Student: The target is an HTH LytTR-type domain-containing protein from Spirosomataceae, possibly just one domain of it. The binder is a nanobody, and both chains are numbered sequentially, without an antibody scheme.

Target sequence: MKKIRIGGHLFAQPKKLLRLEADVNYTHIYYKDGRYVYVATTLGKLESRLKEHGFYRVDRGTVVNVDSIKSYRKVGSCLKAKLSNDLEVNVSKRRVKAFLELSSALAS

Starting nanobody: QVQLVESGGGLVQPGGRLRLSCAASGFTSPIALAQWYRQSPGTERELVAAIAYEDGFTDYGDSVKGRFTISRDNAKTTVYLEMNSLKPEDTATYYCSARAEYEAYWGRGTQVTVSS

The two are predicted to dock like this:
Amino acid sequence: MKKIRIGGHLFAQPKKLLRLEADVNYTHIYYKDGRYVYVATTLGKLESRLKEHGFYRVDRGTVVNVDSIKSYRKVGSCLKAKLSNDLEVNVSKRRVKAFLELSSALAS
Amino acid sequence: QVQLVESGGGLVQPGGRLRLSCAASGFTSPIALAQWYRQSPGTERELVAAIAYEDGFTDYGDSVKGRFTISRDNAKTTVYLEMNSLKPEDTATYYCSARAEYEAYWGRGTQVTVSS
């Protein structure tokens, strides 16, 4: 089971994470099972550690686990993706193609 | 067993048209997203077209926009790619992909060759 560092001496298995939200130099980390932690590690650093684990930065402040997307729909020029807990996130127009490509690559 | 089977490929002259089909079977959950990809030897696989099942949203690769159309049948068991104004640069193996219930599946591909 691969773990990554998320802050201090705290580690997480990427497959258990749902989404991450930036708060300046801190990050809100939400687990698939509803757990939550708040860490003094930036979203950019966490994004880098999670890049090979199927996470995608959908806008300036949000990184999502693509394996948790259950549906897709258009709103204006953006794509909305619904996560397994029914929360929706916006994917900006310029990121839609890469987001869709990642959605297919993680199935195997 | 989930299965995606592409058909409709072949040899066609420049300016011609083809219609690809992707027959989906064995899914126990609704398809959320279907896509067509293509790959030529020595290149990376590229996204050609996508359709989101919730609202019918479509998106296309820049090189095919205006020439190709992705669609699905009313039963949502078959995904299509209508290809018009074909160019030699469209020569590739075309792959269907579908995502349902957090997993994505791929077909084996169908060859399209555009040559004079």
């Amino acid at each position: 089971m691969k773990k990554i560092r998320i802050g201090g001496h705290l580690f997480a298995q990427p497959k258990k994470l749902l989404r991450l939200e930036a708060d300046v130099n801190y990050t809100h980390i939400y687990y698939k099972d509803g757990r939550y932690v708040y860490v003094a590690t930036t979203l950019g650093k966490l994004e880098s550690r999670l890049k090979e684990h199927g996470f995608y930065r959908v806008d300036r402040g949000t990184v999502v686990n693509v394996d948790s997307i259950k549906s897709y729909r258009k709103v204006g020029s953006c794509l909305k993706a619904k996560l397994s807990n029914d929360l929706e996130v916006n994917v900006s127009k310029r990121r839609v193609k890469a987001f869709l490509e990642l959605s297919s690559a993680l199935a195997s | 067993q989930v299965q995606l089977v592409e058909s409709g490929g072949g040899l066609v002259q420049p300016g011609g048209r083809l219609r690809l089909s992707c027959a989906a079977s064995g899914f126990t959950s609704p398809i959320a997203l279907a896509q067509w990809y293509r790959q030529s030897p020595g290149t990376e696989r590229e996204l050609v077209a996508a359709i989101a099942y919730e609202d019918g949203f479509t998106d296309y690769g820049d090189s095919v926009k205006g020439r190709f159309t992705i669609s699905r049948d009313n039963a949502k068991t078959t995904v299509y790619l209508e290809m018009n104004s074909l160019k030699p640069e469209d020569t590739a193996t075309y792959y269907c992909s579908a995502r349902a219930e957090y997993e994505a599946y791929w077909g084996r591909g169908t060859q399209v060759t555009v040559s004079s």

Where do they meet?

Tutor: The site spans the target's strand from Lys70 to Lys74, the stretch from Val66 just before it, and the helical region around Leu100 and Ser104. All structures and binding effects here are computed predictions, not experimental measurements.

Student: The first step changes the binder's serine 97 to glycine and arginine 99 to histidine, both in CDR3. What happens?

Tutor: A large predicted loss. The binder's Ser97 hydrogen-bonds to target Ser104, while its Arg99 bonds to target Tyr72 and the backbone of Val66, Ile69 and Ser103. Glycine has no hydroxyl, and histidine probably cannot span that network. The variant has no reliable pose, so its new contacts are unknown.

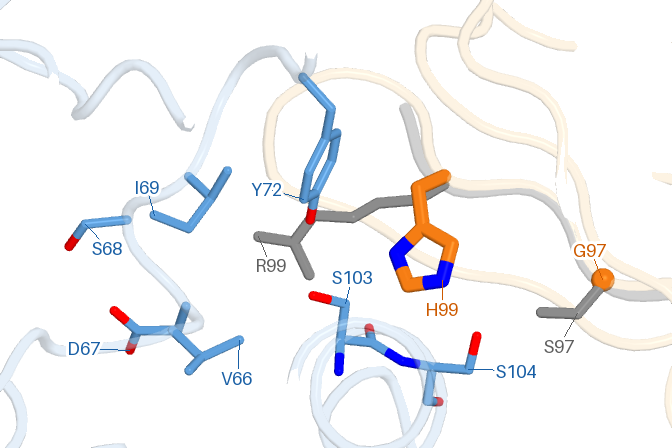
Arginine 99 to histidine and serine 97 to glycine, overlaid on the earlier pose near target Val66, Tyr72 and Ser104, with old side chains gray, new ones orange and the target blue. Here and below, any dashes link polar atoms that lie close in one sampled model; some don't hold up in repeat predictions, and the text doesn't count them.

Student: What about phenylalanine 57 to alanine, in CDR2, with arginine 99 to lysine?

Tutor: Predicted affinity is much lower, and the binder finds no settled placement. Alanine removes the ring lying against target Lys74 and Leu79. Lysine keeps the charge but lacks arginine's broad fan of hydrogen-bond donors. Either could be responsible.

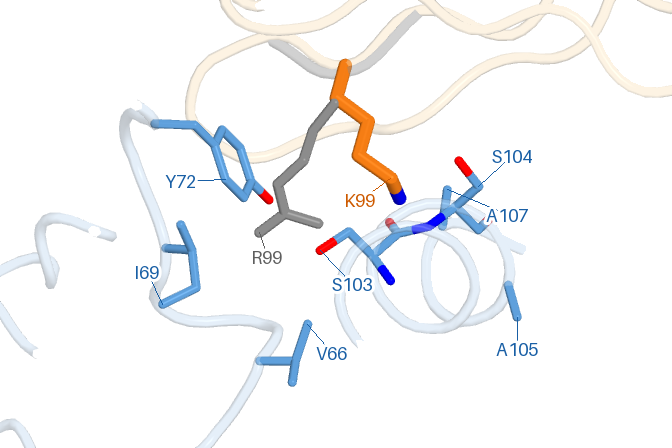
Arginine 99 to lysine, overlaid near target Val66, Ile69, Tyr72 and Ser103.

Student: And tyrosine 102 to phenylalanine with alanine 104 to proline, in CDR3?

Tutor: The pair is predicted to be very harmful. The binder's Tyr102 rests against target Ser68, Ile69, Lys70 and Ser84, and its Ala104 against target Ala107. Losing the hydroxyl or constraining the backbone with proline might unseat the loop, but there is no dependable pose to check.

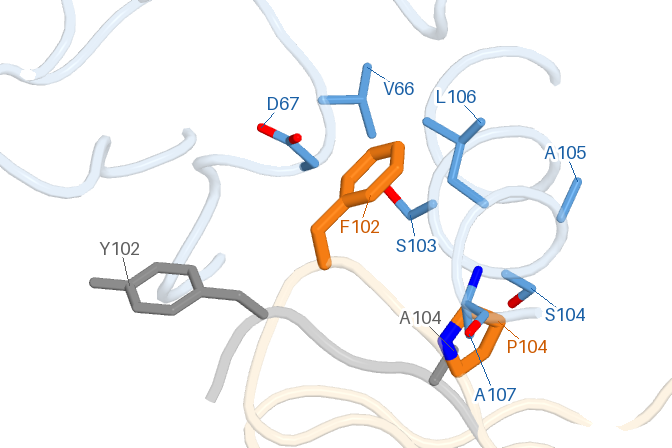
Tyrosine 102 to phenylalanine and alanine 104 to proline, overlaid near target Asp67, Ser104 and Ala107.

Student: How does phenylalanine 57 to tyrosine fare with tyrosine 102 to aspartate?

Tutor: It gives a large predicted loss. Position 57 only adds a hydroxyl to the ring beside target Lys74, whereas 102 trades a broad packing surface for a small charged group. The latter looks more disruptive, though the uncertain structure cannot confirm that.

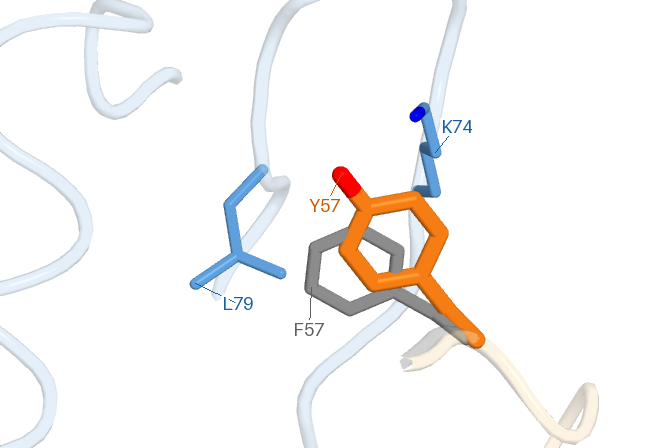
Phenylalanine 57 to tyrosine, overlaid near target Lys74 and Leu79.

Student: Next come arginine 99 to serine and tyrosine 105 to histidine.

Tutor: Predicted affinity falls sharply, with no convincing pose. Serine is probably too short to reach the target backbone as arginine does. The binder's Tyr105 has no consistent target contact, although it could help shape CDR3.

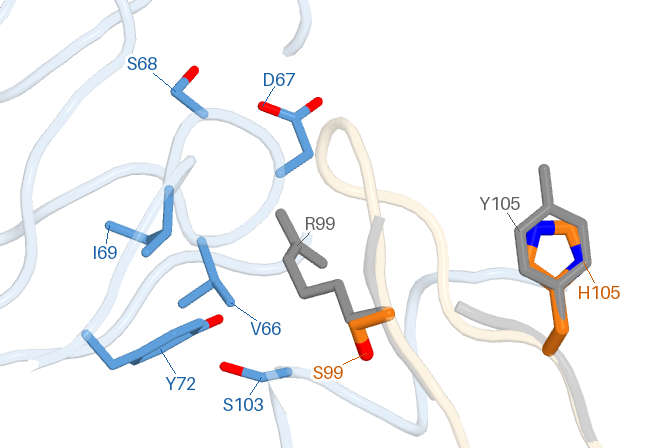
Arginine 99 to serine and tyrosine 105 to histidine, overlaid near target Val66, Ile69 and Tyr72.

Student: What of serine 97 to glutamate with tyrosine 102 to tryptophan?

Tutor: That is predicted to be very harmful, and the placement is unresolved. Glutamate puts a charge where a neutral hydroxyl meets target Ser104, which is costly if buried. Tryptophan may be too bulky for the tyrosine's place beside target Ser68 and Ile69.

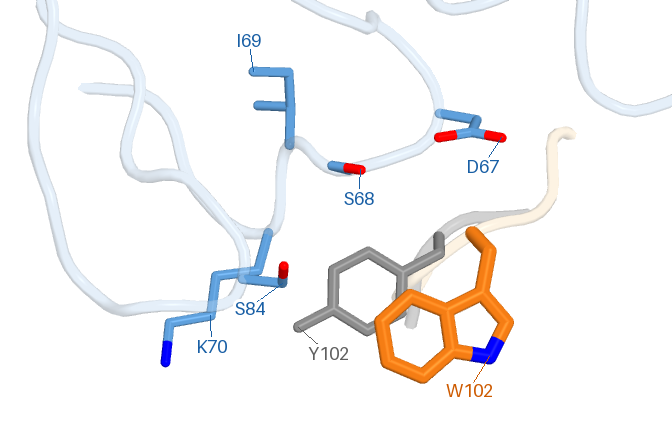
Tyrosine 102 to tryptophan, overlaid near target Ser68, Ile69, Lys70 and Ser84.

Student: Suppose phenylalanine 57 goes to arginine and alanine 104 to lysine.

Tutor: The result is a large predicted loss. Arginine brings positive charge toward target Lys74, and lysine replaces a compact contact with target Ala107. Repulsion and crowding are plausible, but remain guesses without a trustworthy pose.

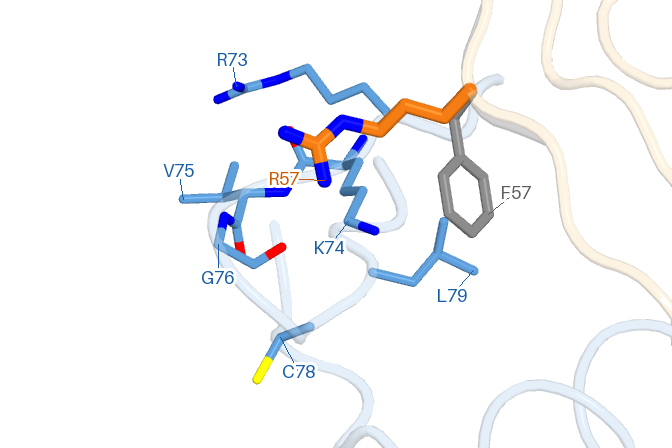
Phenylalanine 57 to arginine, overlaid near target Arg73, Lys74 and Leu79.

Student: What does aspartate 55 to isoleucine, in CDR2, do alone?

Tutor: Predicted affinity is far lower. The binder's Asp55 lies against target Arg73 and hydrogen-bonds to the backbone of Lys74. Isoleucine's side chain can neither form such a bond nor complement those positive residues, which may be why no clear pose emerges.

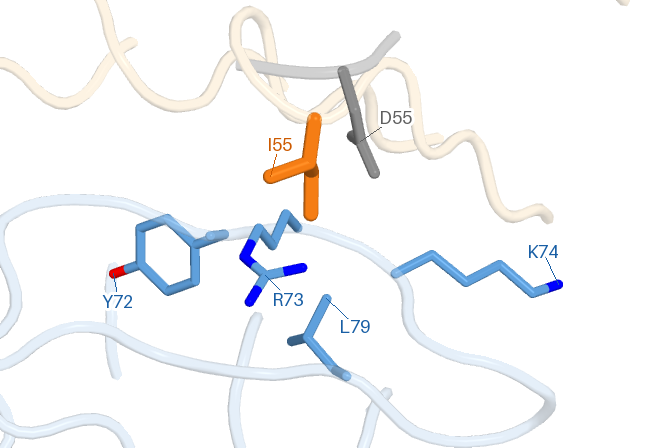
Aspartate 55 to isoleucine, overlaid near target Arg73 and Lys74.

Student: And glutamate 54 to aspartate with aspartate 55 to proline?

Tutor: Together they bring a large predicted loss and an uncertain placement. The binder's Glu54 hydrogen-bonds to target Ser71 and touches Arg73, and the shorter aspartate may fall short. Proline removes the neighboring carboxylate and restricts the turn.

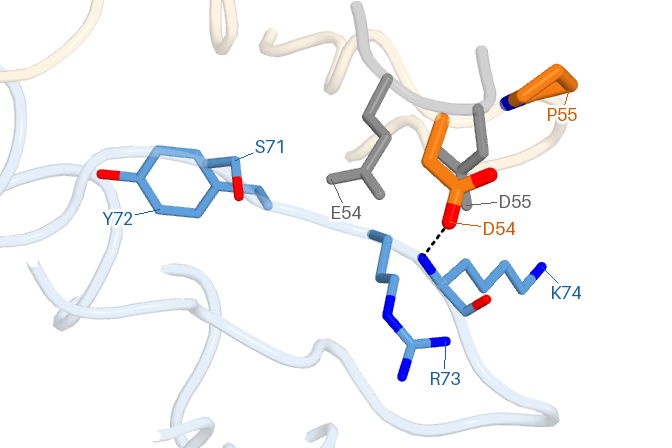
Glutamate 54 to aspartate and aspartate 55 to proline, with target Ser71, Arg73 and Lys74.

Student: How about leucine 33 to isoleucine, in CDR1, with aspartate 59 to asparagine, in CDR2?

Tutor: They are predicted to be very harmful, leaving no reliable pose. The binder's Leu33 sits against target Tyr72 and Leu100, and isoleucine stays hydrophobic while shifting the branch point. Neutral asparagine cannot keep Asp59's salt bridge to target Lys97, a possible cause.

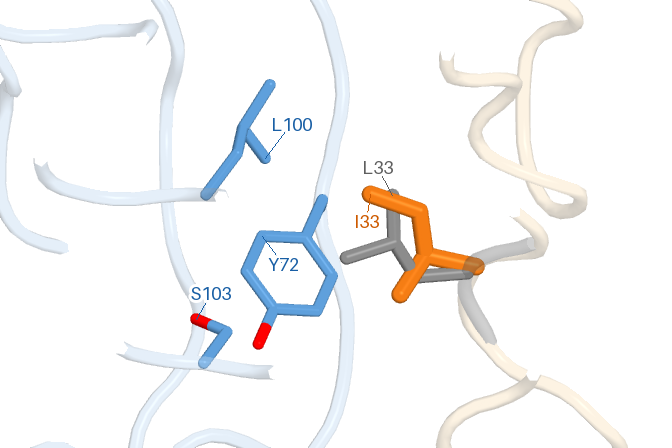
Leucine 33 to isoleucine, overlaid near target Tyr72, Leu100 and Ser103.

Student: What follows from aspartate 55 to asparagine with tyrosine 105 to serine?

Tutor: A clear predicted loss, though milder than the preceding ones. Asparagine keeps aspartate's size and might still bond to the target's Lys74 backbone, but offers Arg73 no negative charge. The pose remains doubtful, and serine at 105 could contribute indirectly.

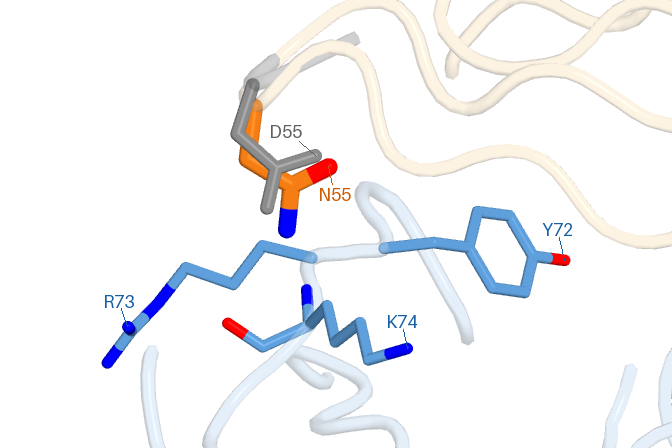
Aspartate 55 to asparagine, overlaid near target Tyr72, Arg73 and Lys74.

Student: Then aspartate 55 to arginine with tyrosine 102 to leucine?

Tutor: Predicted affinity drops steeply, and no placement is convincing. Arginine reverses the charge facing target Arg73 and Lys74, so repulsion is likely. Leucine also gives up the flat ring that rests along target Ser68 to Lys70.

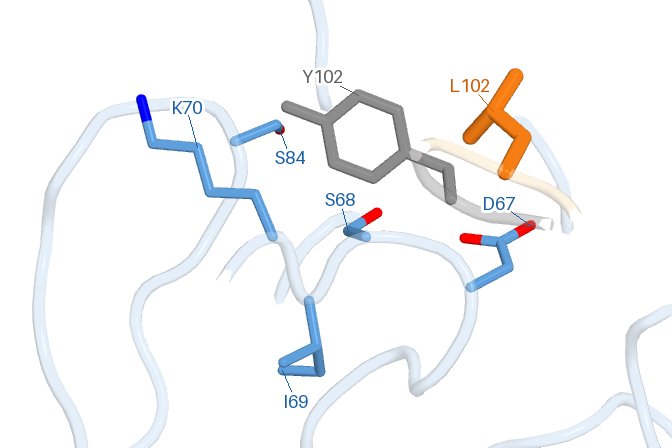
Tyrosine 102 to leucine, overlaid near target Ser68, Ile69, Lys70 and Ser84.

Student: What about glutamate 54 to isoleucine with glutamate 103 to valine?

Tutor: That is another large predicted loss without a settled pose. Isoleucine cannot keep the side-chain bond to target Ser71 or offset the charge of Arg73. The binder's Glu103 makes no lasting target contact, so suspicion leans toward position 54.

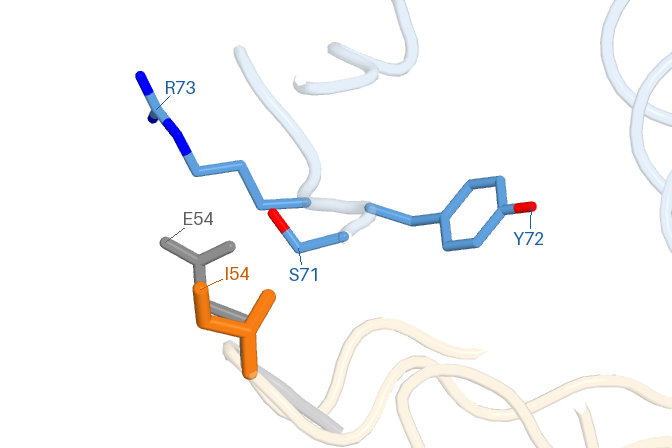
Glutamate 54 to isoleucine, overlaid near target Ser71, Tyr72 and Arg73.

Student: And phenylalanine 57 to isoleucine with tyrosine 102 to phenylalanine?

Tutor: This pair is predicted to be very harmful, again with an unresolved placement. Isoleucine may cover target Lys74 and Leu79 less well than a ring, and phenylalanine drops a hydroxyl from a rather polar patch. Neither is tested alone.

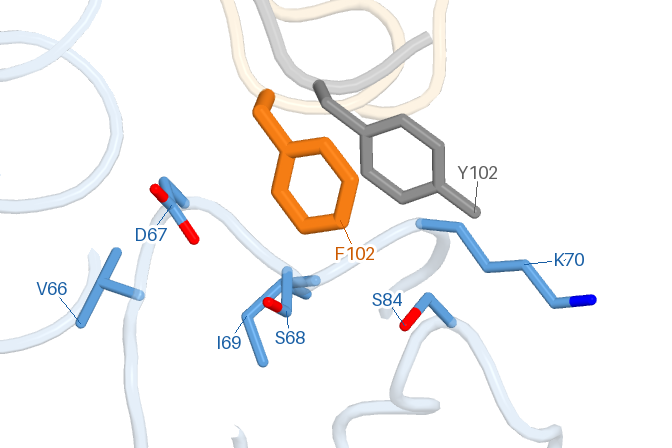
Tyrosine 102 to phenylalanine, overlaid near target Asp67, Ser68, Lys70 and Ser84.

Student: What does serine 97 to methionine do?

Tutor: It gives a large predicted gain and replaces the starting design as the running best. Serine's hydrogen bond to target Ser104 gives way to methionine packing against the same residue. A long, flexible, uncharged chain probably fills the space against this helix, which would also fit the losses in the glycine and glutamate variants.

The surroundings adjust too. The binder's Asp62 gains a salt bridge to target Lys97, and its Glu101 now touches target Lys70 and Ser84. Meanwhile the binder's Gln35 and Trp106 lose hydrogen bonds to target Ser104, and its Tyr102 leaves target Ser84. Better packing can apparently outweigh lost hydrogen bonds.

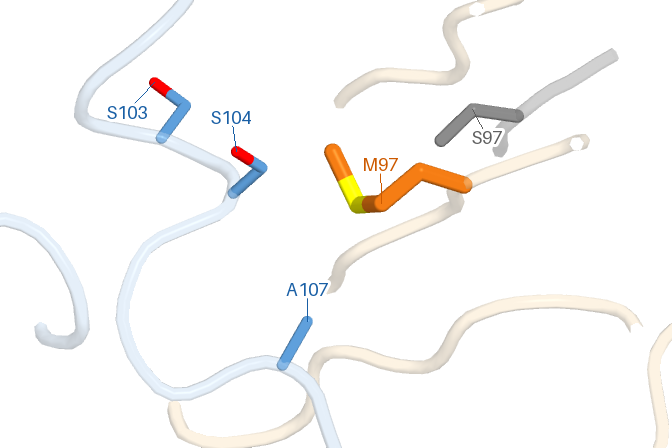
Serine 97 to methionine, with target Ser103, Ser104 and Ala107.

Student: With Met97 in place, how does aspartate 55 to glutamine fare?

Tutor: Predicted affinity is much lower than for the running best, and the pose becomes unreliable. Glutamine can hydrogen-bond, but it is longer and neutral. Taken with the other variants here, this suggests that target Arg73 and the Lys74 backbone suit a short, negatively charged partner.

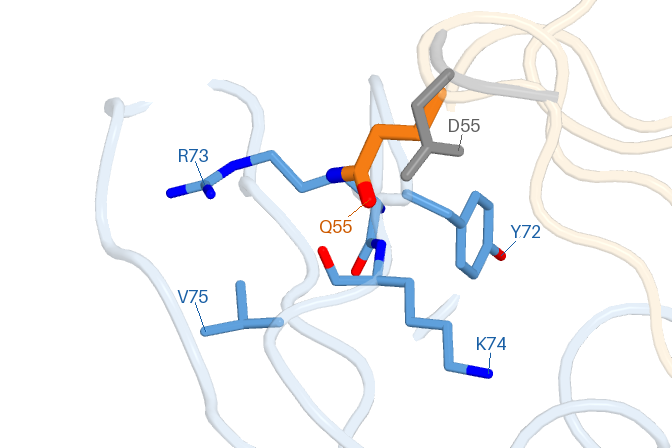
Aspartate 55 to glutamine, overlaid near target Arg73, Lys74 and Val75.

Student: What about leucine 33 to isoleucine with glutamate 101 to proline?

Tutor: The pair is predicted to be helpful, and both carry forward. The binder's Ile33 keeps target Tyr72 but loses Leu100, and its Pro101 keeps target Lys70 but loses Ser84. The binder's Met97 gains contact with target Ser103, while its Arg99 loses the bond to target Val66.

These contacts do not readily explain the gain. Proline may steady CDR3, but neither substitution can take sole credit. Isoleucine's presence here does suggest that asparagine at 59 drove the earlier loss, although the background differs.

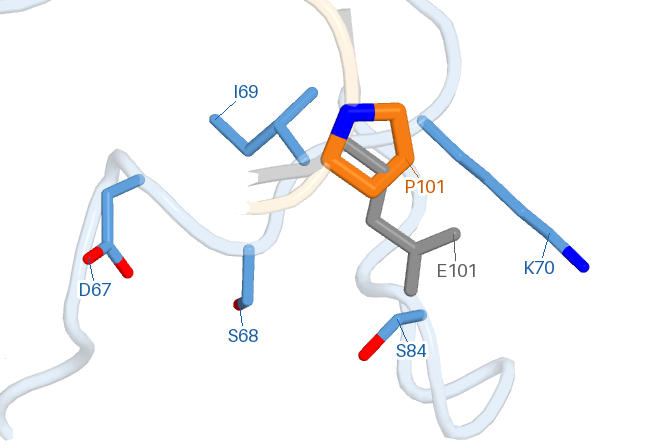
Glutamate 101 to proline, with target Ser68, Lys70 and Ser84.

Student: Now alanine 50 to leucine and alanine 52 to leucine, both in CDR2?

Tutor: Predicted affinity is higher, making this the running best. The binder's Ala50 only grazes target Leu100, whereas Leu50 packs against it. Leu52 keeps the alanine's contact with target Tyr72 and also reaches Leu100. Together the larger side chains probably fill a gap over this hydrophobic patch.

The binder's Ile33 also regains target Leu100, and its Arg99 recovers the bond to target Val66 and gains one to Ser103. In exchange, the binder's Phe57 leaves target Leu79, and its Tyr60 loses a backbone hydrogen bond to target Lys97.

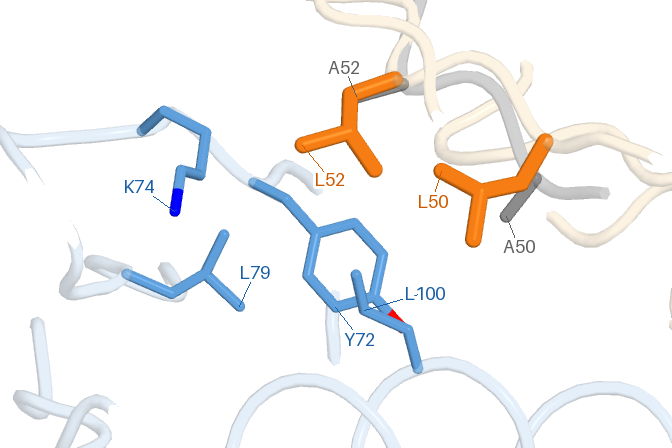
Alanine 52 to leucine and alanine 50 to leucine, with target Tyr72, Lys74, Leu79 and Leu100.

Student: And leucine 52 to phenylalanine with phenylalanine 57 to tyrosine?

Tutor: They cause a large predicted loss. The binder's Phe52 lies against target Lys74 and Leu79 instead of Tyr72 and Leu100, while its Tyr57 stays on target Lys74. The whole binder shifts: its Ala32 leaves target Lys70 and Tyr72, and its Ile33 leaves Leu100. New framework contacts, from Tyr37 to target Leu100 and Glu101 and from Leu47 to target Lys97, apparently do not compensate. The ring at 52 may not fit where leucine does, though Tyr57 could share the blame.

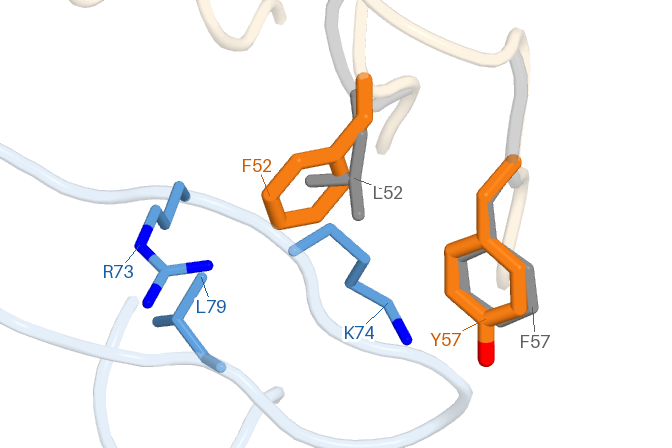
Leucine 52 to phenylalanine and phenylalanine 57 to tyrosine, with the old binder overlaid on the new pose near target Arg73, Lys74 and Leu79.

Student: Which design comes out best overall?

Tutor: The one carrying Ile33, Leu50, Leu52, Met97 and Pro101. Its predicted affinity is far higher than at the start, and its interface is modelled with confidence.

Final nanobody: QVQLVESGGGLVQPGGRLRLSCAASGFTSPIAIAQWYRQSPGTERELVALILYEDGFTDYGDSVKGRFTISRDNAKTTVYLEMNSLKPEDTATYYCMARAPYEAYWGRGTQVTVSS

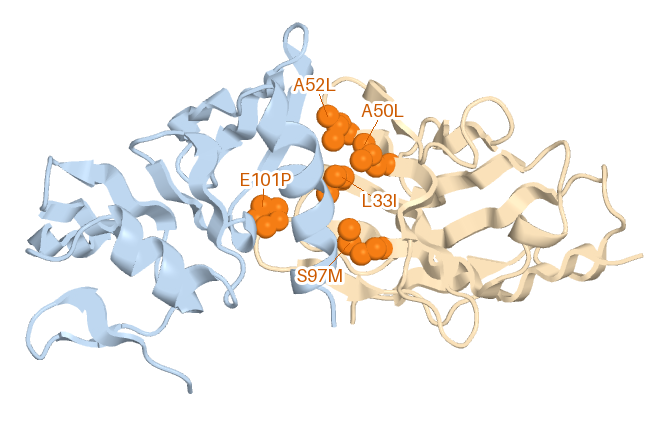
The final complex, with the target pale blue, the binder pale orange and side chains that differ from the start as orange spheres.

Student: So what does this target want from a binder?

Tutor: The predictions favor hydrophobic packing bordered by well-matched polar contacts. Methionine at binder position 97 covers target Ser103, Ser104 and Ala107, and is the one gain traced to a single substitution. Aliphatic side chains at binder positions 33, 50 and 52 together cover target Tyr72 and Leu100, and proline suits position 101 beside target Lys70.

They also favor keeping the binder's Asp55, and probably Glu54, against the target's positively charged strand. The binder's Arg99 bonds to the target backbone, its Phe57 rests on target Lys74, and its Tyr102 finally hydrogen-bonds to target Asp67 and Ser84. These three look worth keeping, though each is changed only in paired substitutions.

The predictions argue against removing or reversing the charge at binder position 55. More tentatively, they disfavor glycine or glutamate at 97, replacing the arginine at 99 even with lysine, and enlarging the leucine at 52 to an aromatic ring.